Engineer: The target is small, acid-soluble spore protein I from Domibacillus: MNLRNAIIQNLHGQNENQLSATIQDAVAQGEEKTLPGLGVMFELFWKNSQNDEKQVVLQKMASALQS

The starting binder is a nanobody, numbered sequentially along its chain: QVQLQESGGGLVQAGGSLRLSCAASERLSRRATMGWFRQGPGKEREFAAAISRSSGLTYYADSVKGRFTISRDNDKNTVYLQMNSLKPDDTAVYYCAAAEKFSFTAEQFAEDVKYWGQGTQVTVSS

In silico complex, binder last:
Amino acid sequence: MNLRNAIIQNLHGQNENQLSATIQDAVAQGEEKTLPGLGVMFELFWKNSQNDEKQVVLQKMASALQS
Amino acid sequence: QVQLQESGGGLVQAGGSLRLSCAASERLSRRATMGWFRQGPGKEREFAAAISRSSGLTYYADSVKGRFTISRDNDKNTVYLQMNSLKPDDTAVYYCAAAEKFSFTAEQFAEDVKYWGQGTQVTVSS
């Protein structure tokens, strides 16, 4: 099973509170090996979001990258 | 040094249930992962289930999904494995395992395991 599919399988069925906690743990861990999981989660958000939701995220990311 | 102590193993008939417990002798890091591996007769040790201490993220090997449930009691530094609908193929020594890190996958968890229990025998008769 490839890494993308393993991560999706393990996240399957999580509700919003569980996903929030998972993101917090992965971000706080701060290691290279947690980046693919965060990437898969971002991809799920991106594919399932409307343009206005994406723009809010892009504005925050662009702002963070200007510092 | 953290010690992991398993309990709850035994002999059970096929279709039956068992609940394993694993207590850590000290509090693990906030983002620790605890879980279970098993090794059947003549087989390699394989991942069974894991749970993140902080987030509660759980994941399972395909062979046990739907039949096994992992849970935790963080106040007691303990994880539990509820094993239902047991089959002869579930016969194995079950090892508690812990990593002081968060993991998204069984492979990542396995790479990071720092503490192993001594194992508890589960035997499922046909």
């Amino acid at each position: 099973m490839n890494l993308r599919n393993a991560i999706i399988q393990n996240l399957h069925g999580q509700n919003e509170n569980q996903l929030s906690a998972t993101i917090q743990d992965a971000v706080a861990q701060g290691e290279e090996k947690t980046l693919p999981g965060l990437g898969v989660m971002f991809e799920l958000f991106w594919k399932n979001s409307q343009n206005d939701e994406k723009q809010v995220v892009l504005q925050k990311m662009a702002s963070a990258l200007q510092s | 040094q953290v010690q992991l102590q398993e309990s709850g193993g035994g002999l059970v008939q096929a279709g039956g249930s068992l609940r394993l417990s694993c207590a850590a002798s000290e509090r693990l890091s906030r983002r620790a992962t605890m879980g279970w591996f098993r090794q059947g007769p003549g087989k390699e040790r394989e991942f069974a289930a894991a749970i993140s201490r902080s987030s509660g993220l759980t994941y399972y090997a395909d062979s046990v999904k739907g039949r096994f449930t992992i849970s935790r009691d963080n106040d007691k530094n303990t994880v539990y494995l509820q094993m239902n609908s047991l089959k002869p193929d579930d016969t194995a020594v079950y090892y508690c395992a812990a990593a002081e890190k968060f993991s998204f996958t069984a492979e990542q968890f396995a790479e990071d395991v720092k503490y192993w229990g001594q194992g508890t025998q589960v035997t499922v008769s046909s």

Where do they meet?

Analyst: On a mostly helical surface. The binder's CDR3 covers a largely nonpolar target patch around I7, A26 and M41 and pairs charges with E31 and K33, while CDR1 and CDR2 approach target D25. All structures and binding outcomes here are computed, not measured.

Engineer: Binder L57, in CDR2, only grazes target N10, L11, Q14 and T22. Does L57→F weaken binding?

Analyst: No, it is predicted to strengthen it. F57 packs against N10, L11 and Q14, probably because the broad ring spans a gap leucine leaves open. Binder S52 and S54 lose their hydrogen bonds to target D25, but this variant becomes the parent, the base for further swaps.

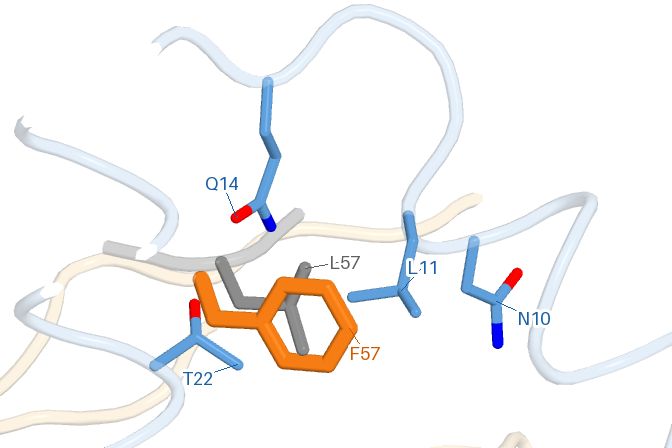
L57→F beside target N10, L11, Q14 and T22, with the old side chain gray, the new one orange and target residues blue. Here and below, any dashes link polar atoms that lie close in one sampled model; the text goes by what most predictions agree on, which may be fewer bonds.

Engineer: F102, in CDR3, rests on target D25, A26 and Q29, with a backbone hydrogen bond to Q29. Is F102→P an upgrade?

Analyst: No, a large predicted downgrade, with no reliable bound structure. Proline removes both the aromatic ring and the backbone NH, and may distort the loop.

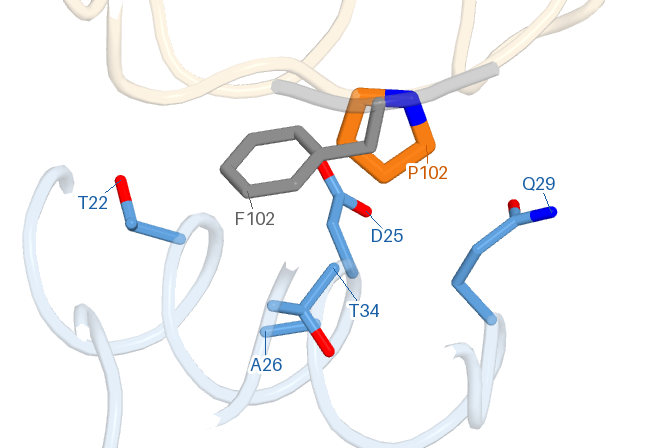
F102→P near target D25, A26 and Q29.

Engineer: R30, in CDR1, has no consistent target contact, and T105, in CDR3, touches target A6. Are R30→E and T105→I together expected to increase affinity?

Analyst: Yes, an increase is expected, and both carry forward in the new parent. I105 reaches I7 as well as A6, while E30 only brushes D25. Extra nonpolar packing is a plausible reason, but neither swap is tested alone.

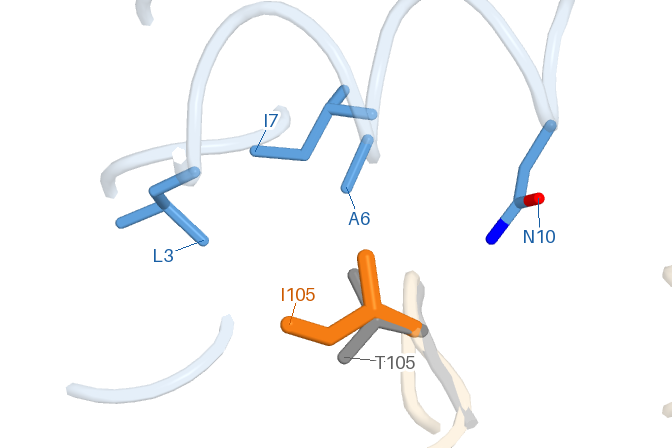
T105→I near target L3, A6, I7 and N10.

Engineer: F102 now contacts target T22 along with D25, A26 and Q29. What happens to binding with F102→L?

Analyst: It probably deteriorates sharply. L102 keeps the backbone bond to Q29 but no longer packs against it or T22. Binder R31 and S55 also lose their polar bonds to target D25, so the ring may help position its neighbors.

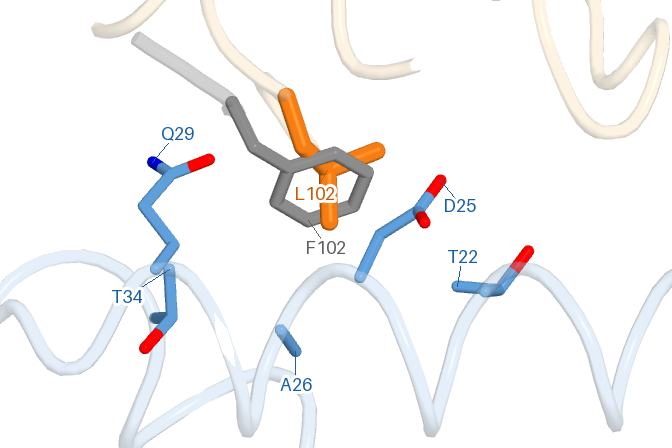
F102→L near target T22, D25, A26 and Q29.

Engineer: In CDR2, S54 skims target D25 and Y59 lies against target N10. Do S54→A and Y59→K weaken binding?

Analyst: No, predicted binding looks unaffected, and the parent stays. A54 still skims D25, and K59 still packs on N10, presumably through its hydrocarbon stem. Neither hydroxyl seems essential.

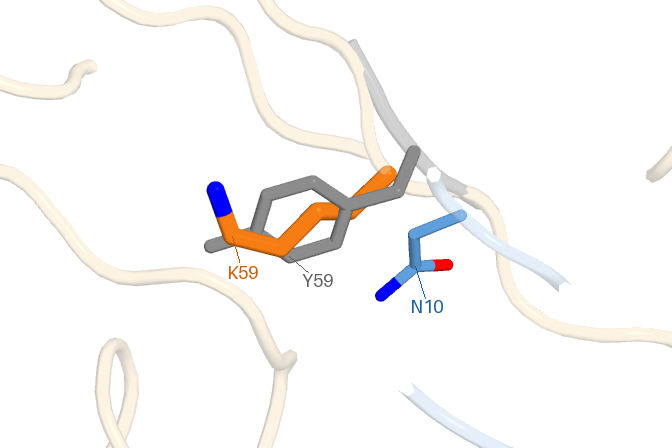
Y59→K beside target N10.

Engineer: F57 covers target N10, L11, Q14 and T22, and K101, in CDR3, touches target Q29 and forms a salt bridge with E31. Is F57→L with K101→Y an upgrade?

Analyst: No, a predicted downgrade. L57 is back to glancing contact, and Y101 keeps Q29 but loses E31. The earlier comparison at 57 suggests leucine explains some of the drop; the salt bridge's share is uncertain.

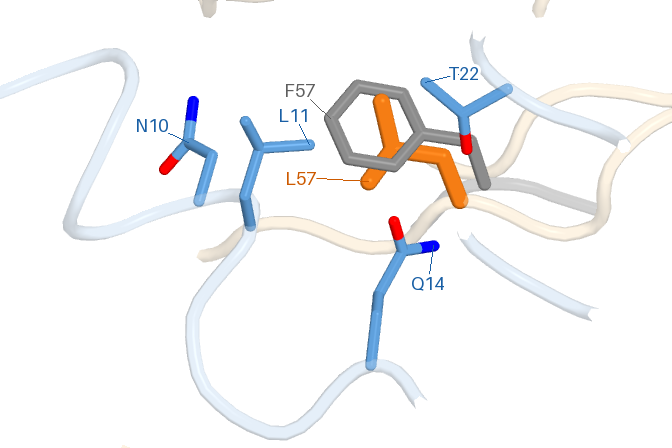
F57→L beside target N10, L11, Q14 and T22.

Engineer: Back at F102, against target T22, D25, A26 and Q29, is F102→Y expected to increase affinity?

Analyst: No; a large decrease is expected. Y102 loses T22 but keeps the rest, including the backbone bond, so the contacts hardly explain the size of the drop. Perhaps the added hydroxyl is costly to bury.

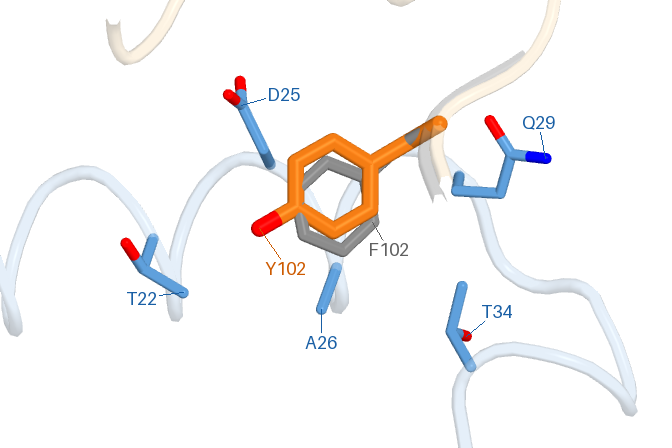
F102→Y near target T22, D25, A26 and Q29.

Engineer: T58, in CDR2, has only marginal contact with target N10. What happens with T58→V?

Analyst: Binding probably stays level, and the parent is kept. Valine has a similar shape and stays just as peripheral, so the target likely has little use for the hydroxyl.

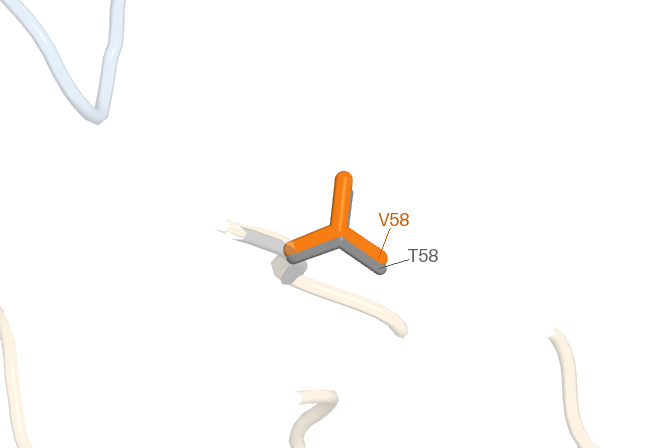
T58→V, with no target residue close enough to be drawn.

Engineer: F104, in CDR3, nestles among target I7, A26, T34, G37 and M41, its backbone bonded to N10. Does F104→Y weaken binding?

Analyst: Yes, in the prediction it does. Y104 gains hydrogen bonds to the backbone of T34 and L38 but loses packing on A26 and M41. Those bonds apparently fail to repay a poorer nonpolar fit.

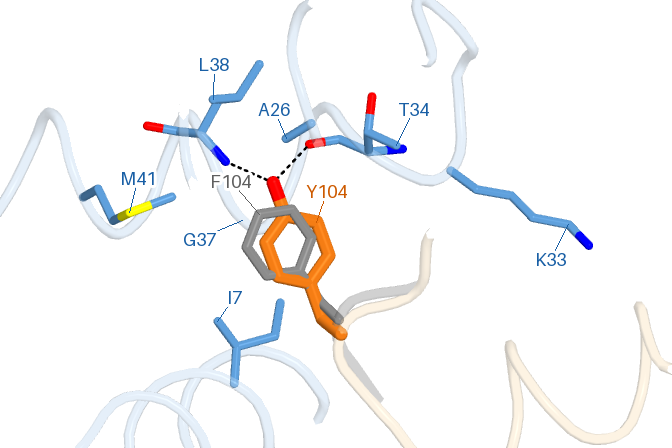
F104→Y among target I7, A26, T34, G37, L38 and M41.

Engineer: The parent still has S54 just skimming target D25. Is S54→Y an upgrade?

Analyst: Yes, a predicted upgrade, and the new parent. Y54 lies along target A21, Q24 and D25 and hydrogen-bonds to Q24. It likely helps by covering helix surface that serine and alanine are too short to reach.

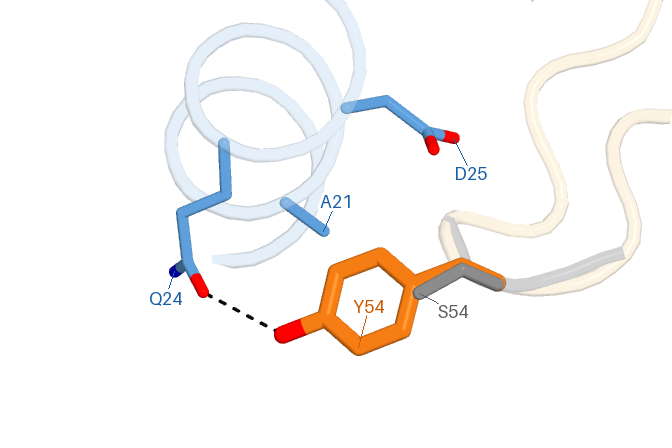
S54→Y beside target A21, Q24 and D25.

Engineer: In this parent, F102 packs on target D25 and A26 and keeps its backbone bond to Q29. Is F102→Y expected to increase affinity here?

Analyst: No; a large decrease is expected again. Y102 retains those contacts and adds packing on Q29, while binder S55 and F57 lose some packing. The cause remains unclear, but both backgrounds disfavor the hydroxyl.

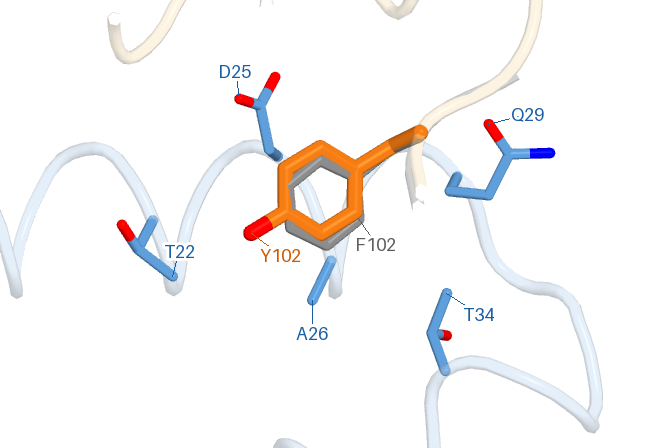
F102→Y near target T22, D25, A26 and Q29.

Engineer: F104 now touches target T22 as well as I7, A26, T34, G37 and M41. What happens with F104→N?

Analyst: Binding probably deteriorates severely. N104 keeps only the backbone bond to N10. A small polar amide likely leaves the hydrophobic hollow unfilled, which would explain a steeper loss than with tyrosine.

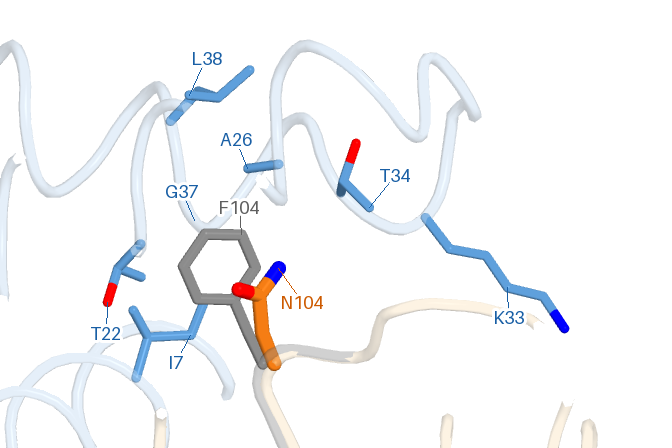
F104→N among target I7, T22, A26, T34 and G37.

Engineer: S55, in CDR2, sits against target A21 and D25, hydrogen-bonding to D25 through both side chain and backbone. Does S55→V weaken binding?

Analyst: Yes, it is predicted to weaken it greatly, and no dependable binding arrangement emerges. Valine has no hydroxyl for the aspartate, and its branching may crowd the helix.

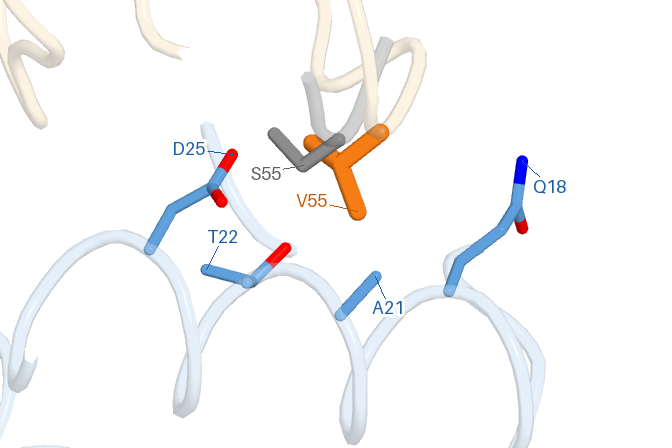
S55→V near target Q18, A21, T22 and D25.

Engineer: S52, also in CDR2, is only just in contact with target D25. Is S52→K an upgrade?

Analyst: No, a steep downgrade in the model. K52 forms no salt bridge with D25 and merely grazes T22, while binder S55 loses its hydrogen bonds and packing with D25. The long side chain probably disrupts that arrangement.

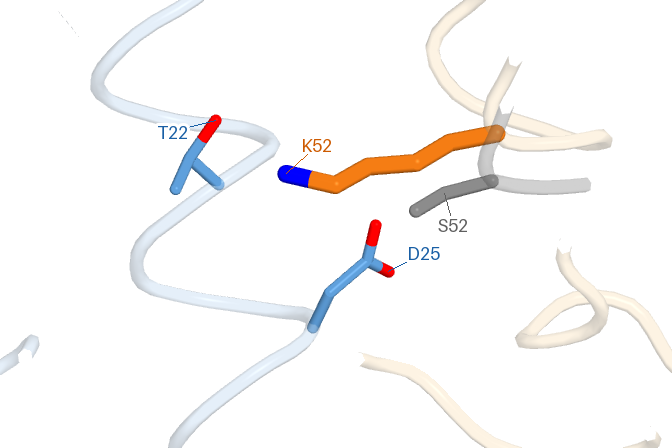
S52→K near target T22 and D25.

Engineer: Y54 lies on target A21, Q24 and D25, and K101 touches Q29 and pairs with E31. Are Y54→R and K101→G expected to increase affinity?

Analyst: No; a large decrease is expected. R54 still bonds to Q24 and gains a salt bridge to D25, but loses A21, and binder R31 loses its own bridge to D25. G101 gives up E31 and hardly reaches Q29. Competition between the arginines or the missing lysine could be responsible; the variant cannot separate them.

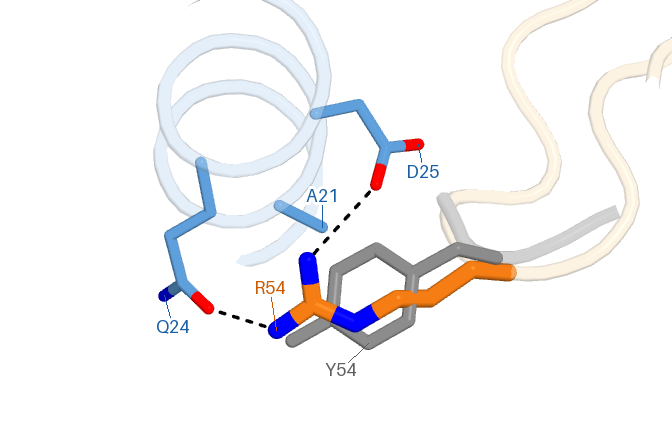
Y54→R beside target A21, Q24 and D25.

Engineer: R31, in CDR1, forms that salt bridge with target D25 and packs on A28 and Q29. What happens with R31→K?

Analyst: Binding probably deteriorates markedly. K31 still touches Q29 and hydrogen-bonds to the A28 backbone, but the bridge to D25 is gone. Charge alone seems insufficient without arginine's reach and broad guanidinium group.

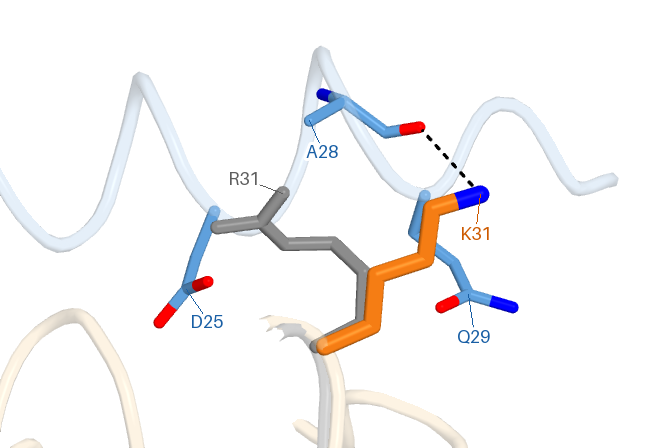
R31→K near target D25, A28 and Q29.

Engineer: Which design comes out best overall?

Analyst: The one carrying L57→F, R30→E, T105→I and S54→Y. Its interface is confidently modelled, and it is predicted to bind far better than the start: QVQLQESGGGLVQAGGSLRLSCAASERLSERATMGWFRQGPGKEREFAAAISRYSGFTYYADSVKGRFTISRDNDKNTVYLQMNSLKPDDTAVYYCAAAEKFSFIAEQFAEDVKYWGQGTQVTVSS

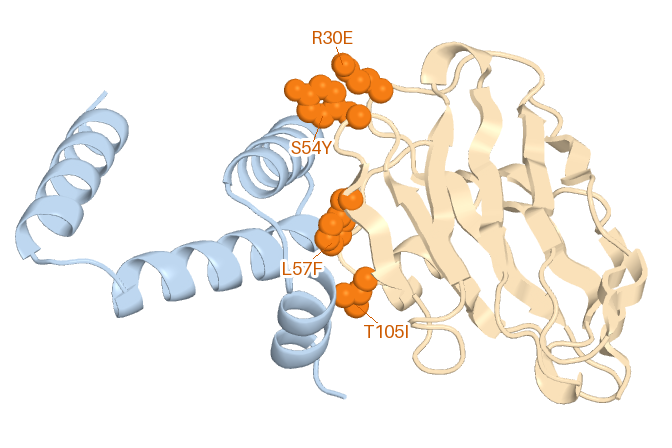
The final complex, with the target pale blue, the binder pale orange and side chains that differ from the start as orange spheres.

Engineer: What does this target want from a binder?

Analyst: The predictions favor a core of phenylalanines in CDR3: F104 in the hollow around target I7, A26 and M41, and F102 against D25 and A26. They also favor surrounding target D25 with binder R31 and S55, with a small residue at 52 to leave room.

Gains appear where weak contacts give way to aromatic packing, with F57 against target N10, L11 and Q14, and Y54 along A21, Q24 and D25. Binder I105 and the K101 salt bridge to target E31 look worth keeping, though neither is tested alone. Positions 58 and 59 seem more tolerant.

The predictions argue against shrinking either core phenylalanine or adding a hydroxyl to it, and against disturbing the bonds to target D25, even with a swap as mild as arginine to lysine.